# Shaping a minibinder for a Flavobacteriales T9SS sorting domain protein

The target is a T9SS type A sorting domain-containing protein from a Flavobacteriales bacterium. Its site is a face of β-strands and adjoining loops, where valines and threonines lie among charged side chains.

Target sequence: MKRTLPHLLRSVSLLSLLAISAPAFSGSGECKTTANMNVQCSRASALLQIHVGNCKKIGKVVMQITDTQGRVLYREEGKAMTGELVRRLDKGVFPRGTHTLTVVAKDFAITQRFTIE

Starting minibinder, 64 residues: PYEALYRLLKNPEFQPFAMQTLLADDDDDDVDAFLTLIENPDPERMERIMRKIMRKAARKAAAQ

Folding the sequences together gives this model.
């Protein structure tokens, strides 16, 4: 299942060091805060609103929404010339259920769940 | 067959790490290839891109 991936996970110990404890945020101090994301998906709105903030220019960014099985429901590539990215998507194009929003740029990666009812 | 790689490819914690690793080196084509593999997995291409991701990650760790 399995054990090959757990062996990659030994290499992933190094990856965990890179992904979770990345010295860039703990040692550098170029940004005083990490990137943040706010996902608004209320029943009162027909829109899924995504707001990403970063202390540096975001640059090239990939945004994905996947279902619980990992199937990509939506993928968008873009560029943000500031540290702020705002996107509004039509909730109606997504099936009901729990989804995962992932936003990845050079300096950050943020993942959040949200539910369409 | 490639069940373990497939599950890792679909893992929501791995995907951001993989994409960020590729984006950090300005490998836009590799990011596009990775995103395509998420939608349409191919065992040989999965192995190649995973190996590239691990090599880049190891290189970043060694530069620490």
């Amino acid at each position: 299942m399995k054990r090959t991936l757990p062996h990659l996970l030994r290499s992933v110990s190094l990856l965990s060091l890179l992904a979770i404890s990345a010295p860039a945020f703990s040692g550098s101090g170029e940004c005083k805060t990490t990137a943040n994301m706010n996902v608004q998906c209320s029943r009162a709105s027909a829109l899924l609103q995504i707001h990403v903030g970063n202390c540096k220019k975001i640059g090239k960014v990939v945004m994905q929404i996947t279902d619980t099985q990992g199937r990509v429901l939506y993928r968008e590539e873009g560029k943000a010339m500031t540290g702020e990215l705002v996107r509004r998507l039509d909730k109606g194009v997504f099936p009901r259920g729990t989804h995962t929003l992932t936003v990845v740029a050079k300096d950050f990666a943020i993942t959040q769940r949200f539910t369409i009812e | 067959p490639y069940e373990a790689l497939y599950r890792l490819l679909k893992n929501p914690e791995f995907q951001p790490f993989a994409m960020q690793t590729l984006l950090a080196d300005d490998d836009d084509d590799d990011v596009d290839a990775f995103l395509t593999l998420i939608e349409n997995p191919d065992p040989e291409r999965m192995e190649r891109i995973m190996r590239k991701i691990m090599r880049k990650a190891a290189r970043k760790a060694a530069a620490q």

At the start, binder helix 2 lays Pro16 against target Thr102, Met19 against Val62 and Val104, and Leu23 against Lys60, Val104 and Ala105. Its Gln20 meets target Phe108 and hydrogen-bonds to the backbone of Lys106 and Asp107. On binder helix 3, Asp28 forms a salt bridge with target Lys60, Asp32 sits near the similarly charged Glu77, Leu35 contacts Gln64 and Arg75, and Glu39 rests on Val72.

All structures and binding effects here are computed estimates that await experimental confirmation.

## Step 1

Before I order p.Leu5Thr, does it hurt binding? No, it is predicted to be essentially neutral, and the starting design remains the running best.

Binder Leu5, in helix 1, has no lasting target contact to lose. The smaller, polar threonine leaves the binder's placement uncertain, however, so the tie says little about structure.

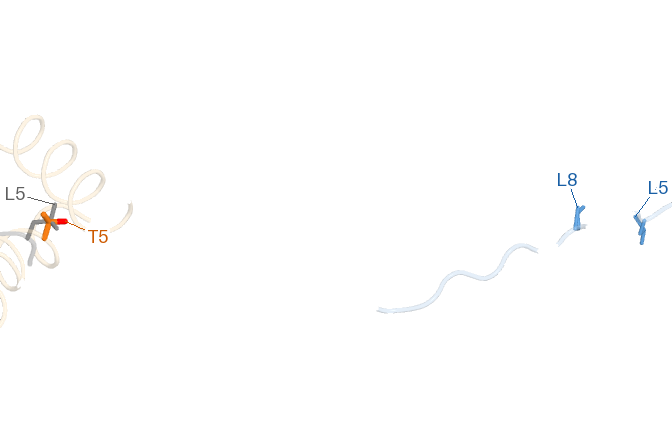
The p.Leu5Thr replacement, with the old side chain gray, the new one orange, and target Leu5 and Leu8 blue. Each close-up shows one of several predicted models, with close polar atoms joined by dashes; the discussion ignores those that don't recur across predictions.

## Step 2

Could you assess whether p.Leu35His/p.Ala61Met makes a better or a worse binder? A worse one, by prediction, so both are dropped.

Binder Leu35 lies against target Gln64 and Arg75, while Ala61 in helix 4 has no steady partner. The variant cannot be placed reliably. A polar ring may fit less well than leucine, but the two replacements are not separated.

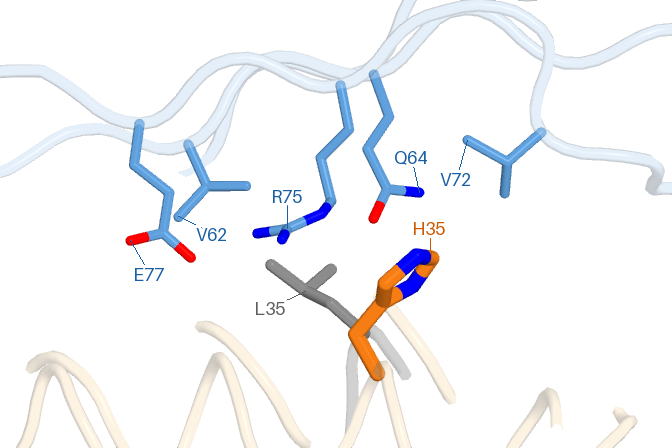
The p.Leu35His replacement among target Val62, Gln64, Val72, Arg75 and Glu77.

## Step 3

What does p.Lys60Arg do to the binder's affinity? It raises predicted affinity, and the variant becomes the running best.

This is the binder's own Lys60, in helix 4. Neither it nor arginine holds a target contact, and binder Gln20 loses its hydrogen bond to the backbone of target Lys106. The contacts do not explain the gain.

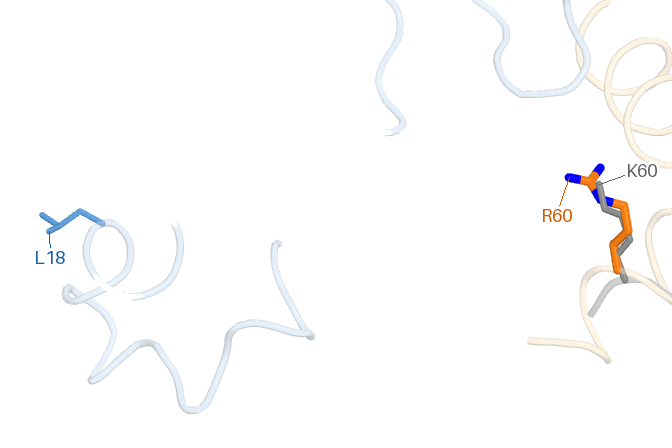
The binder's p.Lys60Arg replacement, with target Leu18.

## Step 4

Does p.Leu23Tyr/p.Asp28Glu help or hurt? It hurts modelled binding and is not kept.

Binder Leu23 and Asp28 both lean on target Lys60, and the leucine also reaches Val104 and Ala105. With both enlarged, no dependable arrangement emerges. Crowding around the lysine is a plausible cause, though either replacement could be responsible.

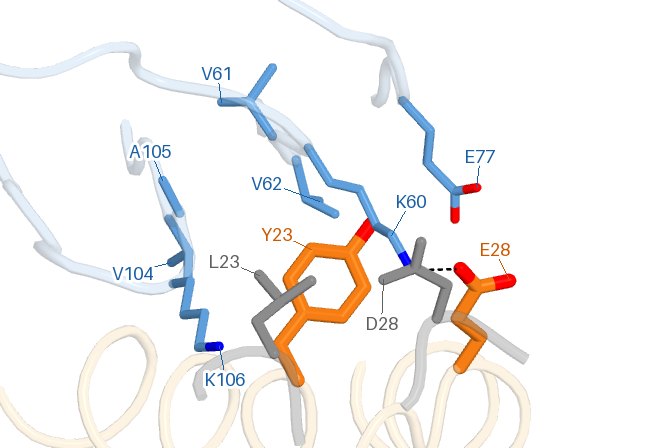
The p.Leu23Tyr/p.Asp28Glu pair, with target residues including Lys60, Val104 and Ala105.

## Step 5

Is binding preserved in the p.Asp28Gln/p.Asp32Arg variant? No, it is predicted to fall, and the running best stands.

In the running best, binder Asp28 touches target Lys60, and Asp32 forms a salt bridge with that lysine despite nearby Glu77. The variant has no clear placement. Removing both negative charges and adding a positive one probably suits the lysine poorly, whatever arginine might offer the glutamate.

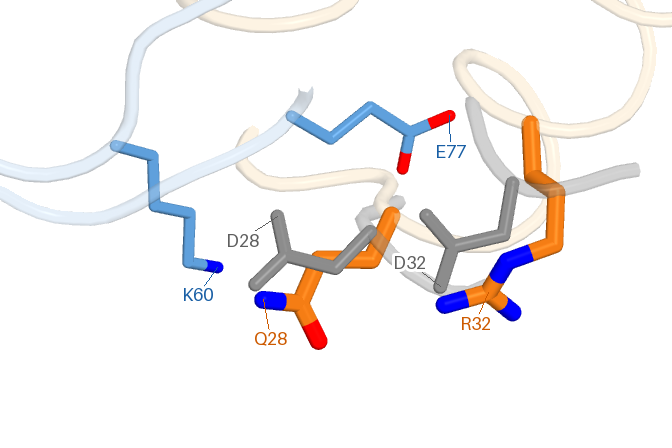
The p.Asp28Gln/p.Asp32Arg pair, with target Lys60 and Glu77.

## Step 6

Before p.Gln20Leu/p.Leu35Ile goes on the order sheet, does it hurt binding? Yes, predicted binding suffers greatly, and the pair is discarded.

Binder Gln20 sits against target Val104 and Phe108. Binder Leu35 contacts Val62, Arg75 and Glu77, with a backbone hydrogen bond to Arg75. The new contacts cannot be trusted, but leucine lacks glutamine's polar tip and isoleucine branches closer to the backbone, so either may spoil the fit.

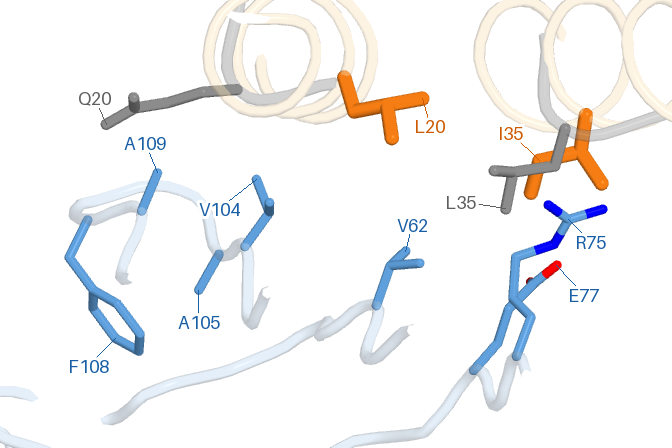
The p.Gln20Leu/p.Leu35Ile variant laid onto the earlier pose, with target residues including Arg75, Glu77, Val104 and Phe108.

## Step 7

Would you judge p.Val31Leu/p.Glu39Asp a better or a worse binder? A far better one, as computed, and it becomes the running best.

On binder helix 3, Val31 only grazes target Val62, whereas the longer leucine settles against it. Asp39 keeps the salt bridge to target Arg75 without glutamate's additional packing. Elsewhere, binder Gln20 regains its hydrogen bond to the target Lys106 backbone, and Asp28 exchanges simple contact with target Lys60 for a salt bridge. The bridges from binder Asp26 to Lys106 and Asp32 to Lys60 disappear. Better hydrophobic reach and a shorter charge pair may both contribute, but neither is tested alone.

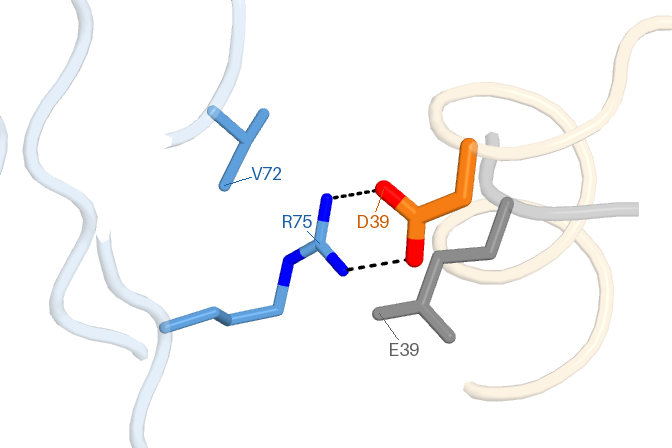
The p.Glu39Asp replacement, with target Val72 and Arg75.

## Step 8

What does p.Lys10Arg do to affinity? It lowers the computed affinity, so lysine stays.

Binder Lys10, in helix 1, has no persistent contact here. Arginine keeps the charge and just brushes target Gln69, Gly70 and Arg71. Approaching another arginine could be unfavorable, but such faint contact is a weak explanation.

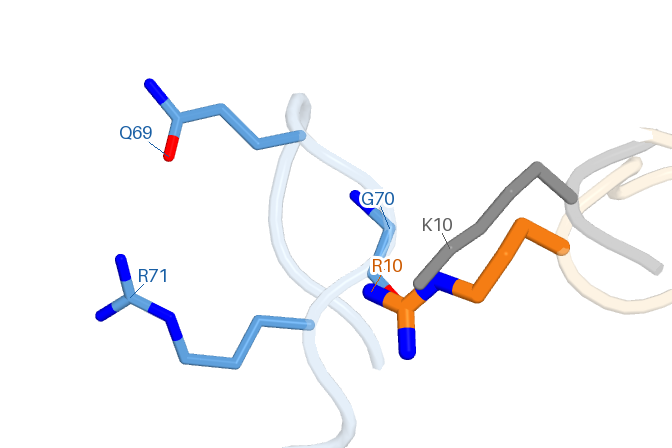
The p.Lys10Arg replacement, with target Gln69, Gly70 and Arg71.

## Step 9

Does p.Leu31Val/p.Asp39Tyr help or hurt? It hurts predicted binding badly and is rejected.

Binder Leu31 rests on target Val62, and Asp39 pairs with target Arg75. Valine shortens the first side chain, tyrosine puts a neutral ring in place of the second, and the binder finds no convincing position. Losing the salt bridge, the hydrophobic reach or both could account for this.

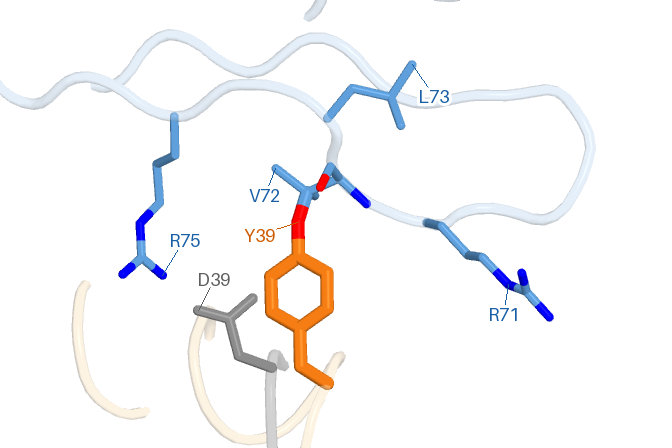
The p.Asp39Tyr replacement, with target Arg71, Val72, Leu73 and Arg75.

## Step 10

Does binding survive p.Met19Ile/p.Leu23Arg? It is predicted to drop sharply, so neither is carried forward.

Binder Met19 and Leu23 cover the hydrophobic patch of target Val62, Val104 and Ala105. The variant's placement is unresolved. Isoleucine may lack methionine's flexible reach, while arginine would bring a positive charge beside target Lys60.

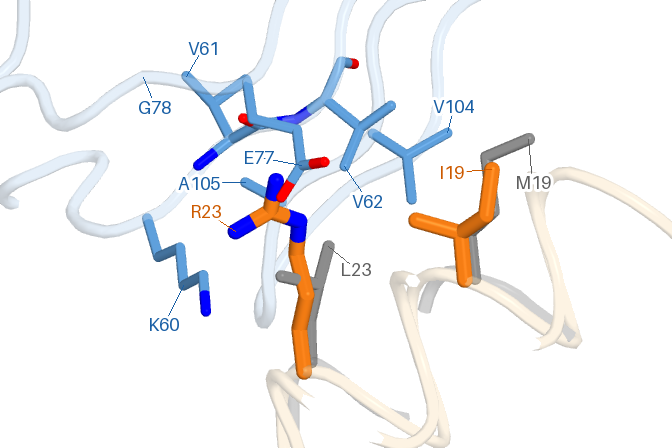
The p.Met19Ile/p.Leu23Arg variant laid onto the earlier pose, with target residues including Lys60, Val62, Val104 and Ala105.

## Step 11

Before I order p.Leu23Tyr/p.Asp32Asn, should I expect it to hurt? Yes, modelled binding suffers severely, and the running best is unchanged.

Asparagine removes the negative charge of binder Asp32 near target Glu77, yet no reliable complex results. As in step 4, tyrosine may be too bulky for the place binder Leu23 fills among target Lys60, Val104 and Ala105. It has a companion replacement both times, so this remains an inference.

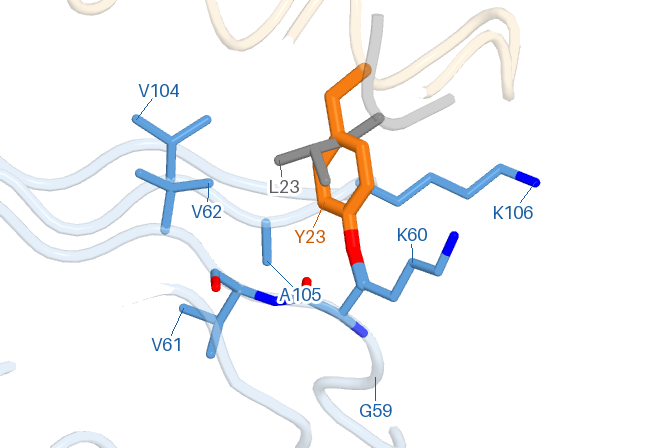
The p.Leu23Tyr replacement, with target residues including Lys60, Val62, Val104 and Ala105.

## Step 12

Could you tell me whether p.Leu35His/p.Asp39Val gives a better or a worse binder? A far worse one is predicted, and it is set aside.

Binder Leu35 contacts target Arg75 and Glu77, but histidine retains only Arg75. Val39 cannot make aspartate's salt bridge and finds no steady partner. The binder shifts, and its Met19 and Leu31 leave target Val62, suggesting that this stretch of helix 3 helps position the hydrophobic contacts too.

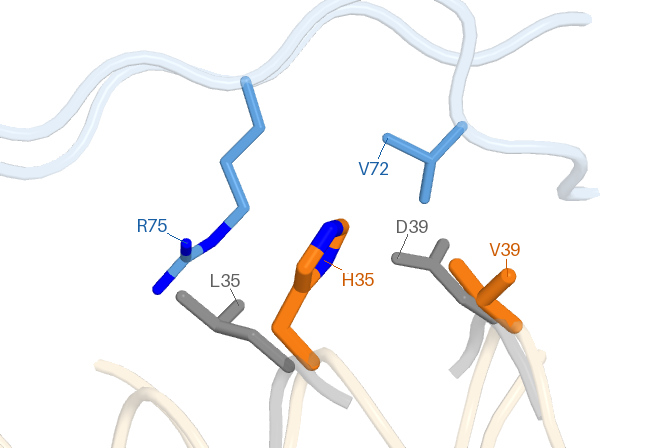
The p.Leu35His/p.Asp39Val pair, with the old binder laid onto the new pose beside target Val72 and Arg75.

## Step 13

What does p.Pro16Ala/p.Asp32Gln do to affinity? It raises modelled affinity, and both replacements join the running best.

Binder Gln32 hydrogen-bonds to target Glu77, where aspartate sets like charges together. In helix 2, Pro16's contact with target Thr102 gives way to alanine's light touch on Thr102, Val104, Ala109 and Thr111. Binder Gln20 gains contact with Ala109, while Leu31 loses Val62. Turning repulsion into a hydrogen bond is an appealing explanation, but alanine may also suit the helix, and the credit cannot be divided.

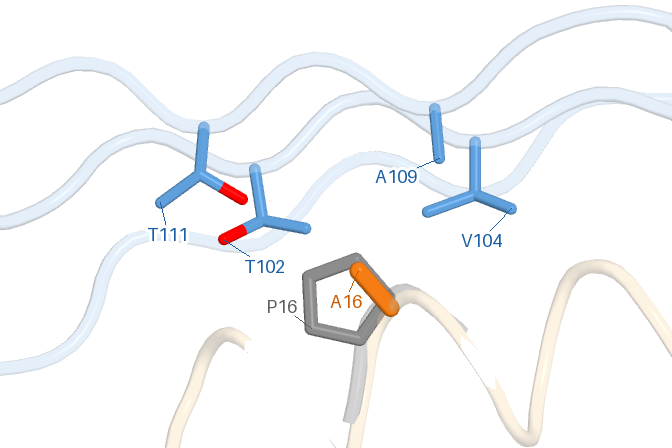
The p.Pro16Ala replacement, with the old binder laid onto the new pose beside target Thr102, Val104, Ala109 and Thr111.

## Step 14

Does p.Lys10Arg/p.Asp29Glu help or hurt? Neither, by prediction, and the pair is not adopted.

Binder Lys10 now rests against target Gly70, and arginine does likewise. Position 29 in helix 3 has no stable target contact with either acid. Taken with step 8, this suggests that arginine offers no advantage at position 10 and that its cost depends on context.

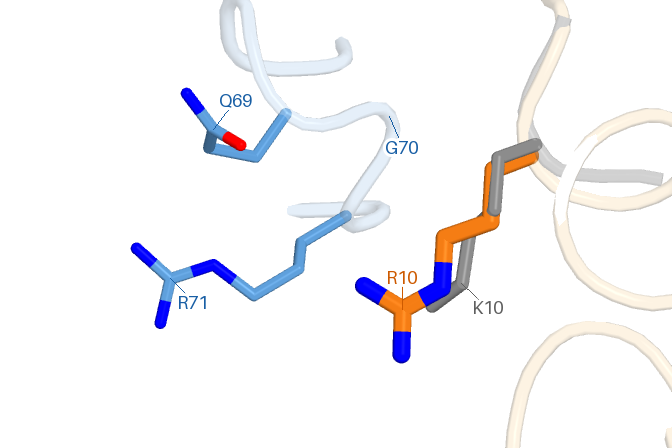
The p.Lys10Arg replacement beside target Gln69, Gly70 and Arg71.

## Step 15

Is binding preserved with p.Met19Tyr/p.Met50Thr? No, computed binding is greatly reduced, so both methionines stay.

Binder Tyr19 keeps methionine's contacts with target Val62, Gln64 and Val104 and adds a hydrogen bond to Gln64. But the binder shifts: its Leu23 and Leu31 gain Val62, while Gln20 loses Phe108 and Ala109. The rigid ring may displace helix 2. Position 50 has no steady target contact before or after, though threonine there could unsettle helix 4.

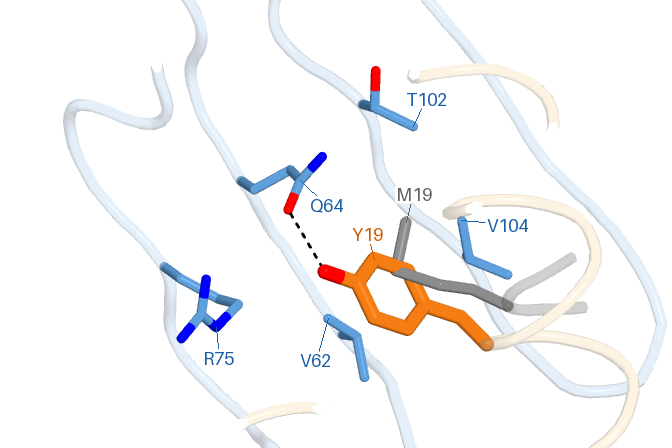
The p.Met19Tyr replacement among target Val62, Gln64, Arg75, Thr102 and Val104.

## Step 16

Before I add p.Asp29Glu to the order, does it hurt binding? No, it is expected to be essentially neutral, and aspartate stays.

Tested alone, the longer acid keeps the charge at binder position 29 and still finds no lasting partner on the target, consistent with step 14.

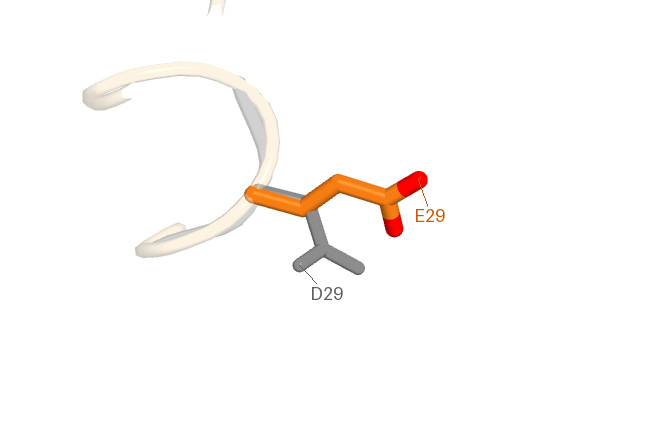
The p.Asp29Glu replacement, with the old binder laid onto the new pose and no target residue close enough to draw.

## Step 17

Could you assess whether p.Leu8Arg makes the binder better or worse? Neither; predicted binding stays comparable, and leucine is retained.

Exchanging a hydrophobic side chain for a charged one is a large chemical change, but neither engages the target steadily from this helix 1 position, which may explain the tolerance.

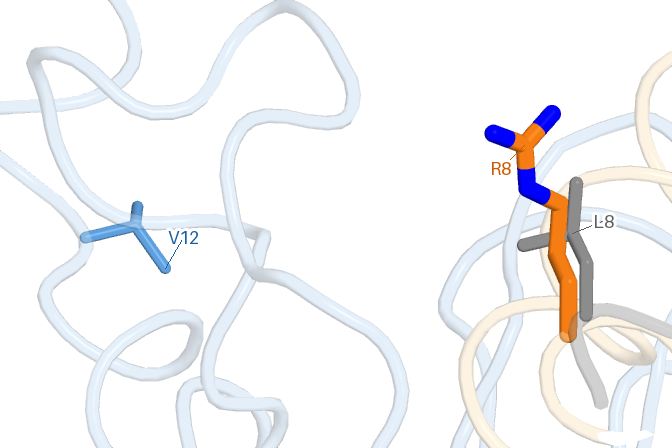
The binder's p.Leu8Arg replacement, with target Val12.

## Step 18

What does p.Arg51Lys/p.Ala61Val do to affinity? Nothing meaningful; predicted affinity holds steady, and the running best stands.

Both replacements lie in binder helix 4, one conserving charge and the other adding a little bulk. Neither position holds a target contact before or after.

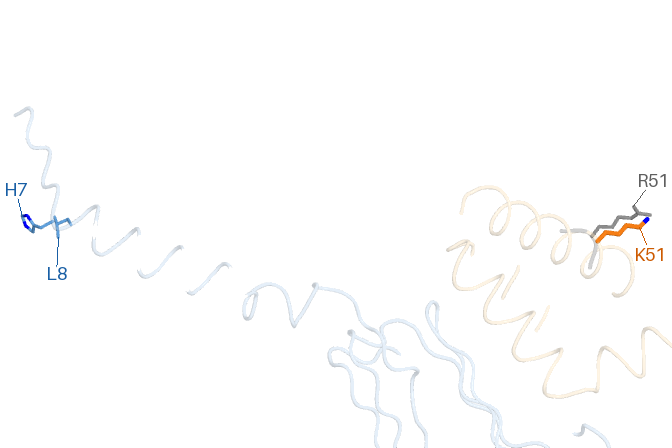
The p.Arg51Lys replacement, with target His7 and Leu8.

## Which design is best overall?

The design from step 13 carries p.Pro16Ala/p.Val31Leu/p.Asp32Gln/p.Glu39Asp/p.Lys60Arg. It is predicted to bind far better than the start, and its interface is modelled with confidence.

Final sequence: PYEALYRLLKNPEFQAFAMQTLLADDDDDDLQAFLTLIDNPDPERMERIMRKIMRKAARRAAAQ

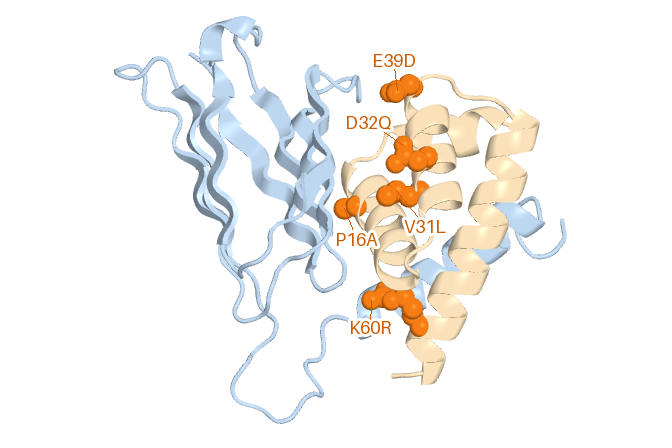
The whole final complex, with the target pale blue, the binder pale orange, and side chains that differ from the start as orange spheres.

## What does this target want from a binder?

The predictions favor flexible, nonaromatic hydrophobic side chains over the target's valines: binder Met19 on Val62, Gln64 and Val104, and Leu23 on Lys60, Val104 and Ala105. Binder Gln20 lies against Val104, Phe108 and Ala109 while hydrogen-bonding to the Lys106 backbone. Further contacts join binder Lys10 to target Gly70, Pro12 to Thr100, and Gln15 to Gln64.

Along binder helix 3, they favor matching each target charge locally, with Asp28 for Lys60, Asp39 for Arg75 and neutral Gln32 for Glu77, while Leu35 lies against Arg75 and Glu77. Binder Leu31 and Ala16 arrive in favorable pairs, and Arg60 helps alone, though none holds a firm contact in the final complex.

The predictions disfavor variants with tyrosine or isoleucine at binder position 19, leucine at 20, tyrosine or arginine at 23, histidine or isoleucine at 35, or no acid at 28 or 39. All these warnings come from paired replacements, so the best supported are those that recur: keep leucine at 23 and 35, and an acid at 39.